The binder covers a patch of helices, strands and loops on a SUKH-4 family immunity protein from Actinoplanes, a surface where aromatic side chains lie among charged ones.

Target sequence: MSDIEVVQGVRRVLAATLDEIVGESAASRGDSNVVGQWDIRSDGRDSLVSFGIPIGQDDPEGVHFQGAVQESADPEVSVSGRQGYRLGTDSGWTLAAMAPSGEVWAIQKPEQANQSADPRIFMVNSSVTGFVDLSWRWQAVRPLLSKLGYRDSFFEAAELYLARLPDIDEALADKERYSWWRGMVLDW

The starting design is a 66-residue minibinder with two helices: STKIRRKIAYLADLPRILAAAMKKYYDIISSDDDDDEDEAREIYDEIEFLAEKIEDLAEDLWRMLR

Structure prediction before any mutation:
Amino acid sequence: MSDIEVVQGVRRVLAATLDEIVGESAASRGDSNVVGQWDIRSDGRDSLVSFGIPIGQDDPEGVHFQGAVQESADPEVSVSGRQGYRLGTDSGWTLAAMAPSGEVWAIQKPEQANQSADPRIFMVNSSVTGFVDLSWRWQAVRPLLSKLGYRDSFFEAAELYLARLPDIDEALADKERYSWWRGMVLDW
Amino acid sequence: STKIRRKIAYLADLPRILAAAMKKYYDIISSDDDDDEDEAREIYDEIEFLAEKIEDLAEDLWRMLR
Repeated sequence: MSDIEVVQGVRRVLAATLDEIVGESAASRGDSNVVGQWDIRSDGRDSLVSFGIPIGQDDPEGVHFQGAVQESADPEVSVSGRQGYRLGTDSGWTLAAMAPSGEVWAIQKPEQANQSADPRIFMVNSSVTGFVDLSWRWQAVRPLLSKLGYRDSFFEAAELYLARLPDIDEALADKERYSWWRGMVLDW
Repeated sequence: STKIRRKIAYLADLPRILAAAMKKYYDIISSDDDDDEDEAREIYDEIEFLAEKIEDLAEDLWRMLR
């Protein structure tokens, strides 16, 4: 498969519907009875029930991202005076939907001997729906990026994915701020 | 490997983002207005993370190239 064909594959994934991307892929889904009780917007709850969060596959270069939607109606995440619901993990970070906003945060608790250190927190997405969407598109795009053997074609394809971020989540439009997804695409 | 090339590109990208964050932080703390203390703290946390990420990434690359 040529690099041109791989890049066109990325374009097709990014133009596809979420239903087409998810298909029969393994997912961590929310139980409708449990997730229905969460203090977040209904569209986010519906996305977790309908599509879930992808469960990563083994990869020679490693799989960072794993869906792990919590099974409890009560928030399992508490940080900086706010409560949230676990959606998954990424390289030692907990990914959580924060109540009531539905923002998705990446949270890394300190592992130092000094337990007084504050956790690190970054916003991943401003909504659960956006997070679900981008997670599935990344699951589909990543193996295509793995096929590209030189820098120009890789960066062309990666920028196609990254250019979709503001379309799916308006809060991700600022290119001069740190972007969780840009780190994922460039450092996986 | 393609992993090394990607990490090099990311390492080239991160200092630009760090510099933008440091400039924003300096502008806020140099202002006579103390209105944006929460924003200053948020940007400070981002600076601290970026600095550590750059260090870790450079160390990882050095080990991979050894």

Every structure and outcome here is a computer prediction, untested by experiment. Each candidate is made from, and compared with, the best design so far, called the template.

What happens with E46Q+F49W+D60Q, all in the binder's second helix?

Result: The candidate ranks better and becomes the template. Glu46 formed a salt bridge with the target's Arg177 and a hydrogen bond to the backbone of Tyr178. Gln46 instead bonds to the target's backbone at Ile121 and rests against Phe122. Trp49 keeps the target neighbours of Phe49 (Trp93, Arg120, Phe122 and Tyr178), which its larger ring may cover more fully. Position 60 has no lasting contact either way. The first helix also gains contacts: Tyr10 and Leu14 with the target's Tyr178, and Ala20 with Glu176. This comparison cannot divide the credit among the substitutions.

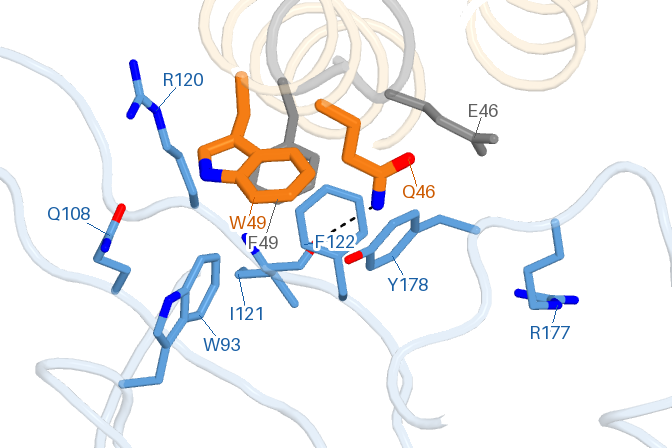
F49W and E46Q near the target's Trp93, Arg120, Ile121, Phe122 and Tyr178, with old side chains gray, new ones orange and target residues blue. Only one of the repeated predictions is pictured each time, with dashes for its possible hydrogen bonds; the description keeps to bonds found in a majority of the models.

How does Q46M fare at the newly changed position 46?

Result: It ranks far worse, and the binder can no longer be placed with confidence. Methionine is similar in length to glutamine but has no amide, so losing the hydrogen bond to the target's Ile121 backbone is a likely cause.

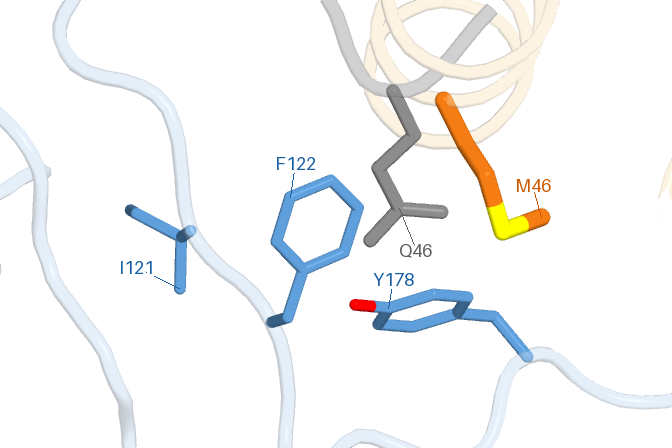
Q46M beside the target's Ile121, Phe122 and Tyr178.

What does I17L do in the first helix?

Result: The ranking is far worse, with no reliable bound structure. Ile17 lies against the target's Tyr178. Leucine is just as large and hydrophobic but branches farther from the backbone, which suggests that shape matters here.

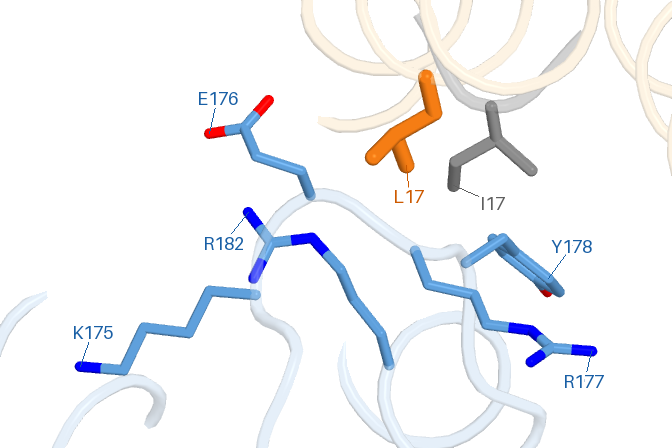
I17L with the target's Glu176, Arg177 and Tyr178.

And W49F, which restores the starting residue?

Result: This candidate ranks far worse, its placement uncertain. The smaller ring probably fills less of the space among the target's Trp93, Arg120, Phe122 and Tyr178. Because only one residue changes, this shows that the template depends on Trp49, though it does not show that the accompanying glutamines are dispensable.

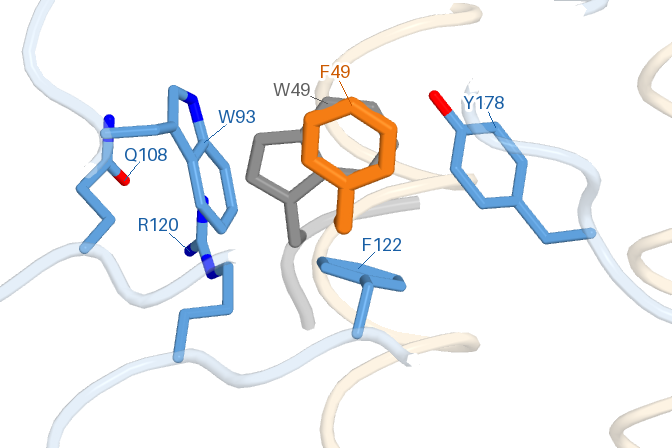
W49F among the target's Trp93, Arg120, Phe122 and Tyr178.

How does K7I+D13T+R41L, spread over both helices, compare?

Result: Far worse, and without a trustworthy binding arrangement. In the template, Lys7, Asp13 and Arg41 form salt bridges with the target's Asp187, Arg182 and Asp118, respectively. The uncharged replacements cannot make these pairs, although which loss matters most is unknown.

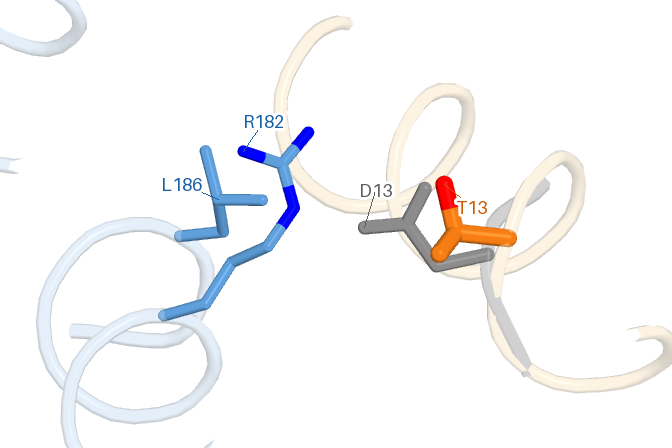
D13T, laid onto the template's pose, near the target's Arg182 and Leu186.

What follows from E42D in the second helix?

Result: The ranking is about the same, and the template stays. Glu42 has a salt bridge with the target's Arg82, whereas the shorter Asp42 makes a hydrogen bond to Ser80. One polar contact appears able to stand in for the other.

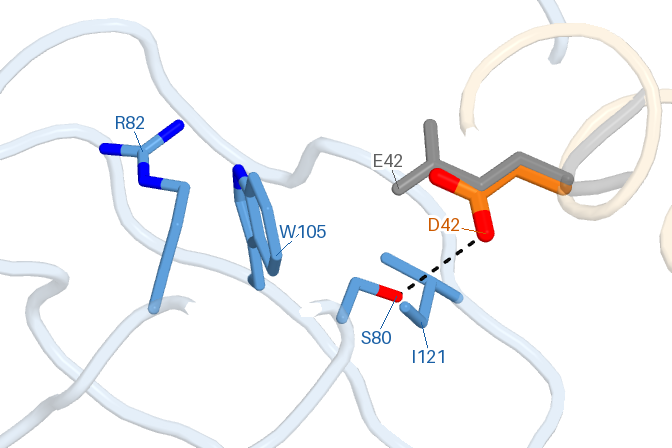
E42D near the target's Ser80, Arg82 and Ile121.

What is the effect of A9I in the first helix?

Result: It ranks better and is carried forward. Ala9 only grazes the target's Phe155 and Leu186, while Ile9 sits firmly against both. The larger hydrocarbon side chain presumably fills spare room on this hydrophobic surface.

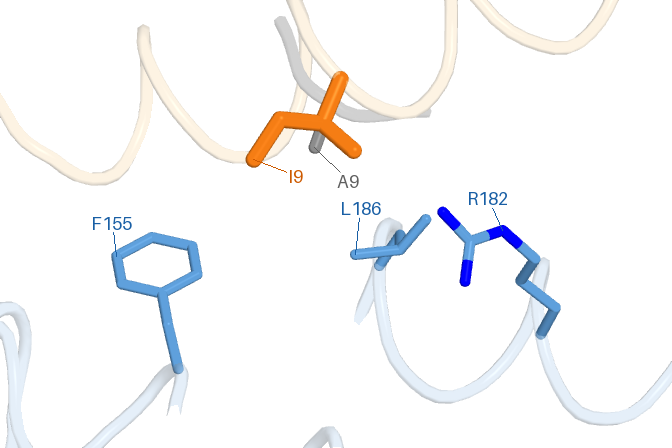
A9I beside the target's Phe155, Arg182 and Leu186.

How does Q46L do in the second helix?

Result: The candidate ranks far worse, and the prediction settles on no dependable position for it. Leucine might suit the target's Phe122, but, like methionine, its side chain cannot hydrogen bond to the Ile121 backbone. Both outcomes point to a need for a polar group at this spot.

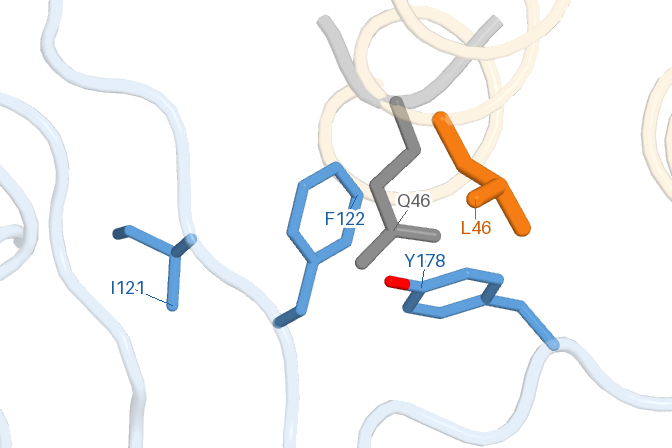
Q46L with the target's Ile121, Phe122 and Tyr178.

Where does R16K+E42R+E52A leave the design?

Result: It ranks far worse, with the binding mode in doubt. Arg16 had a hydrogen bond to the backbone of the target's Lys175, which lysine may not reproduce. Glu42 and Glu52 paired with the target's Arg82 and Arg120. Arginine at 42 would bring like charges together, and alanine at 52 removes a salt bridge. Any of these could contribute.

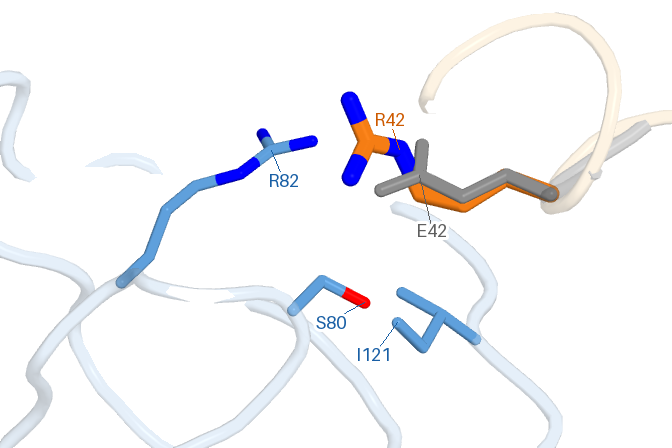
E42R, laid onto the template's pose, near the target's Ser80, Arg82 and Ile121.

What about Y10H+Q46E+K53R, which involves both helices?

Result: This set ranks far worse and yields no convincing complex. Tyr10 hydrogen bonds to the target's Tyr178 and lies across Gly183, Leu186 and Asp187, a span that histidine may be too small to cover. Glu46 lacks the amide hydrogens that Gln46 can offer the target's Ile121 backbone. Arg53 keeps the charge with which Lys53 pairs with the target's Asp187, but changes its shape. The effects cannot be separated.

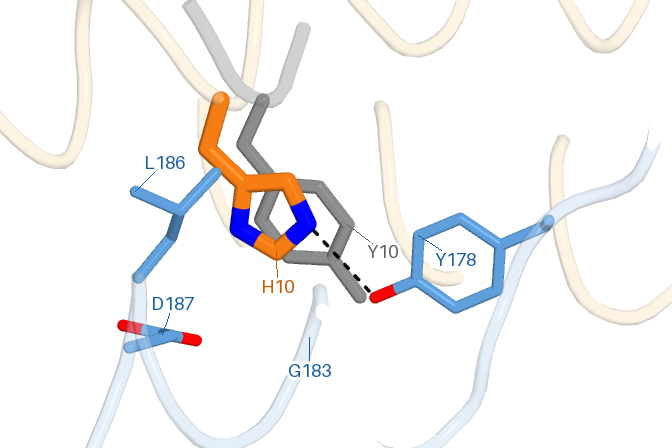
Y10H against the target's Tyr178, Gly183, Leu186 and Asp187.

What comes of L57F, toward the end of the second helix?

Result: A far worse ranking, with the binder's position unresolved. Leu57 only brushes the target's Asp187, so the contacts explain little. A rigid ring might crowd the interface or disturb the binder's own helices.

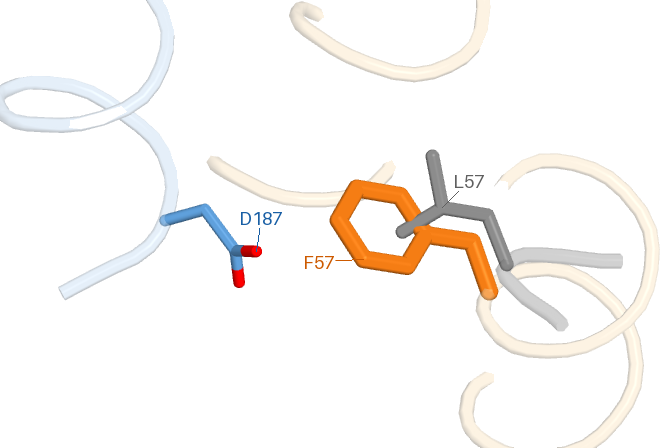
L57F near the target's Asp187.

How does the combination K3V+I17A+E52I perform?

Result: It ranks far worse, again lacking a reliable placement. Lys3 lies against the target's Tyr150, and Ile17 against Tyr178; both replacements are shorter. Isoleucine at 52 cannot keep the salt bridge to the target's Arg120. The outcome fits the sensitivity already seen at position 17, but does not single it out.

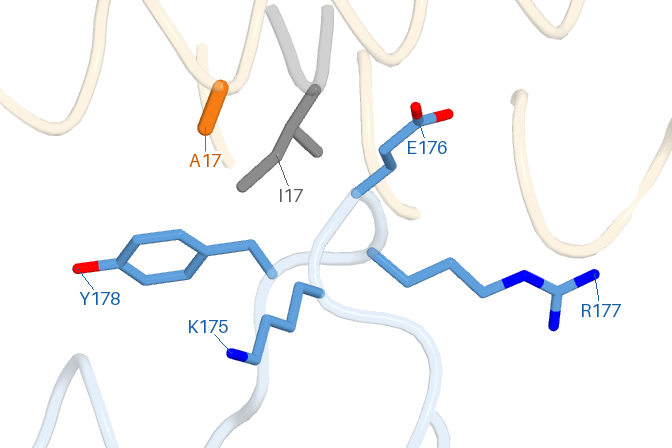
I17A with the target's Lys175, Glu176, Arg177 and Tyr178.

What does R6K bring about in the first helix?

Result: The candidate ranks better and takes over as the template. Arg6 rests on the target's Phe154 and Phe155. Lys6 keeps those contacts, adds Leu186, and hydrogen bonds to the backbone of Trp188. With the charge unchanged, the gain probably comes from fit: a slim chain lies along hydrophobic residues and delivers its amino group to the target's backbone.

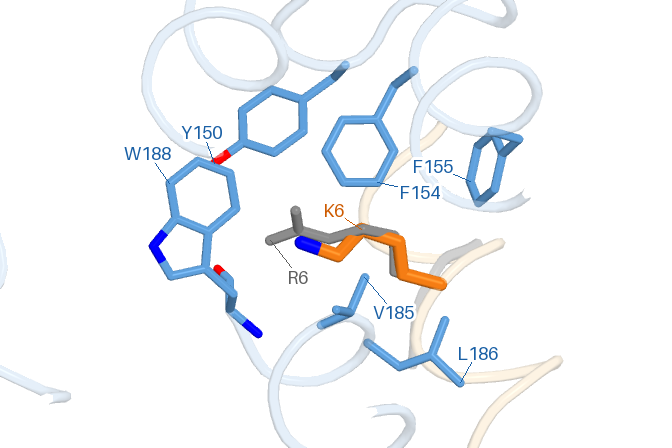
R6K among the target's Phe154, Phe155, Leu186 and Trp188.

How is the ranking affected by A20D, farther along that helix?

Result: It is far worse, and no bound arrangement is predicted with confidence. Ala20 sits against the target's Glu176. Aspartate would put a negative charge beside another and add bulk, so repulsion or crowding is a plausible cause.

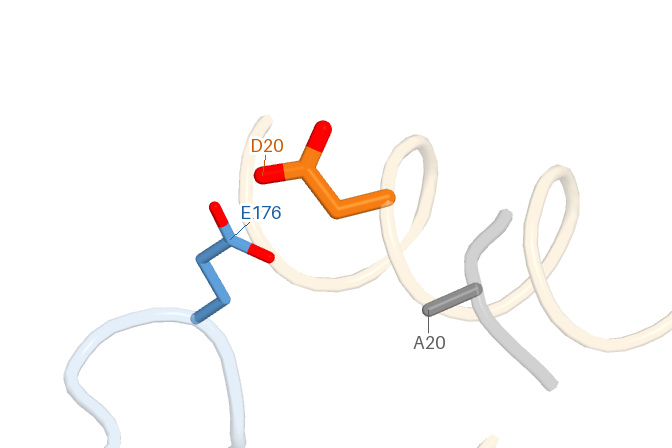
A20D next to the target's Glu176.

What happens when K6N+R41H+E42P are made together?

Result: The candidate ranks far worse. Asn6 keeps contact with the target's Leu186 but loses Phe154, Phe155 and the bond to the Trp188 backbone. His41 only skims the target's Asp118, where Arg41 had a salt bridge. Pro42 gives up Glu42's contacts with the target's Arg82 and Ile121, and proline can also distort a helix. Contacts thin out on both helices, so no single substitution can be blamed.

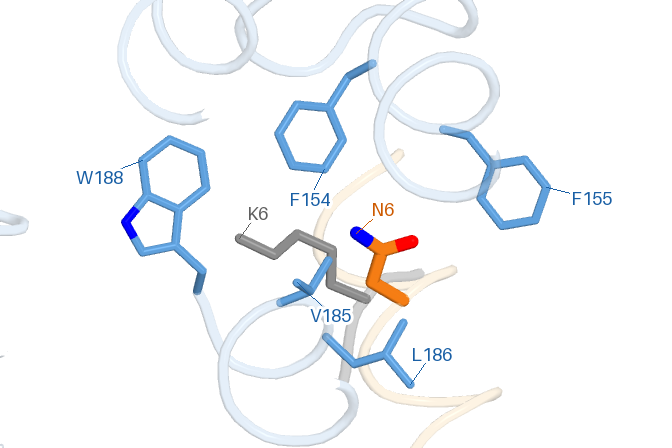
K6N near the target's Phe154, Phe155, Leu186 and Trp188.

How does D45A in the second helix turn out?

Result: It ranks better, and Ala45 joins the template. Asp45 held a negative charge close to the target's Asp118, whereas Ala45 nestles against Arg120. Relief of that repulsion is a likely reason, perhaps helped by the new contact and by alanine's preference for helices.

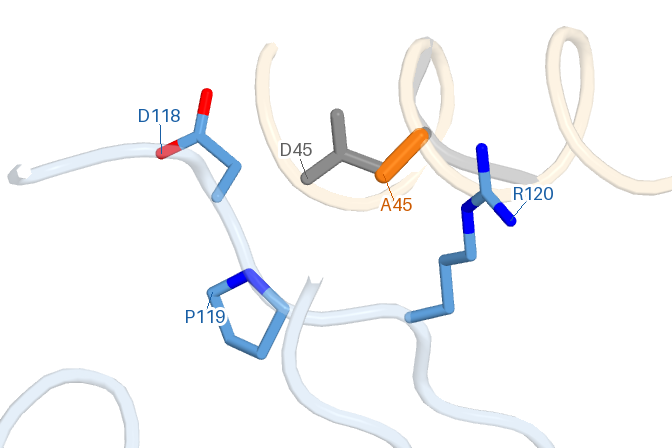
D45A beside the target's Asp118, Pro119 and Arg120.

What does T2V do at the beginning of the first helix?

Result: The ranking is essentially unchanged, so Thr2 stays. Threonine hydrogen bonds to the backbone of the target's Tyr150 and touches Tyr150, Phe154 and Phe155. The similarly shaped valine loses the bond but keeps those neighbours and adds Arg151, apparently an even trade.

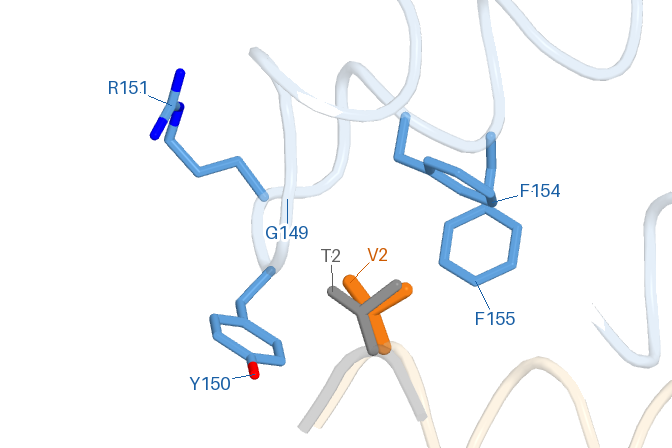
T2V with the target's Tyr150, Arg151, Phe154 and Phe155.

And how does I43V compare, in the second helix?

Result: It ranks about the same and is not adopted. Neither side chain makes a lasting contact with the target, which is consistent with this small trim having little effect.

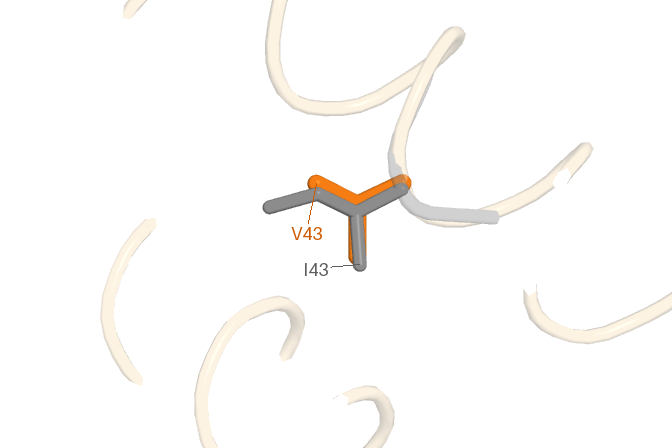
I43V, with no target residue close enough to be drawn.

The best design overall carries R6K+A9I+D45A+E46Q+F49W+D60Q. It ranks far better than the start, and its interface is predicted with confidence.

Final sequence: STKIRKKIIYLADLPRILAAAMKKYYDIISSDDDDDEDEAREIYAQIEWLAEKIEDLAEQLWRMLR

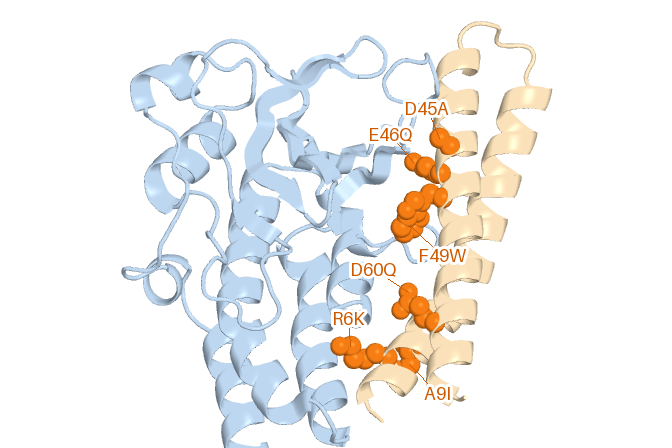
The whole final complex, with the target pale blue, the binder pale orange and the side chains that differ from the start as orange spheres.

For this target, the predictions favor a binder that fits two aromatic regions closely. On the first helix, a slender lysine at 6 and a hydrophobic isoleucine at 9 cover the area around the target's Phe155 and Leu186, while the binder's Tyr10, Leu14 and Ile17 meet the target's Tyr178. On the second helix, position 49 calls for tryptophan's large ring among the target's Trp93, Arg120, Phe122 and Tyr178, and position 46 for glutamine's amide at the target's Ile121 backbone.

Around these, the favored design keeps complementary charges: the binder's Arg5 with the target's Asp152, Lys7 and Lys53 with Asp187, Asp13 with Arg182, Arg41 with Asp118, Glu42 with Arg82, and Glu52 with Arg120. Their individual worth is mostly untested, since those that were changed were usually changed in groups. Positions 2, 42 and 43 accept the conservative substitutions tried.

The predictions favor small, uncharged residues at binder positions 20 and 45, where an acid would lie near the target's Glu176 or Asp118. They also favor avoiding hydrophobic replacements at 46, a smaller ring at 49, phenylalanine at 57, and even the modest change from isoleucine to leucine at 17.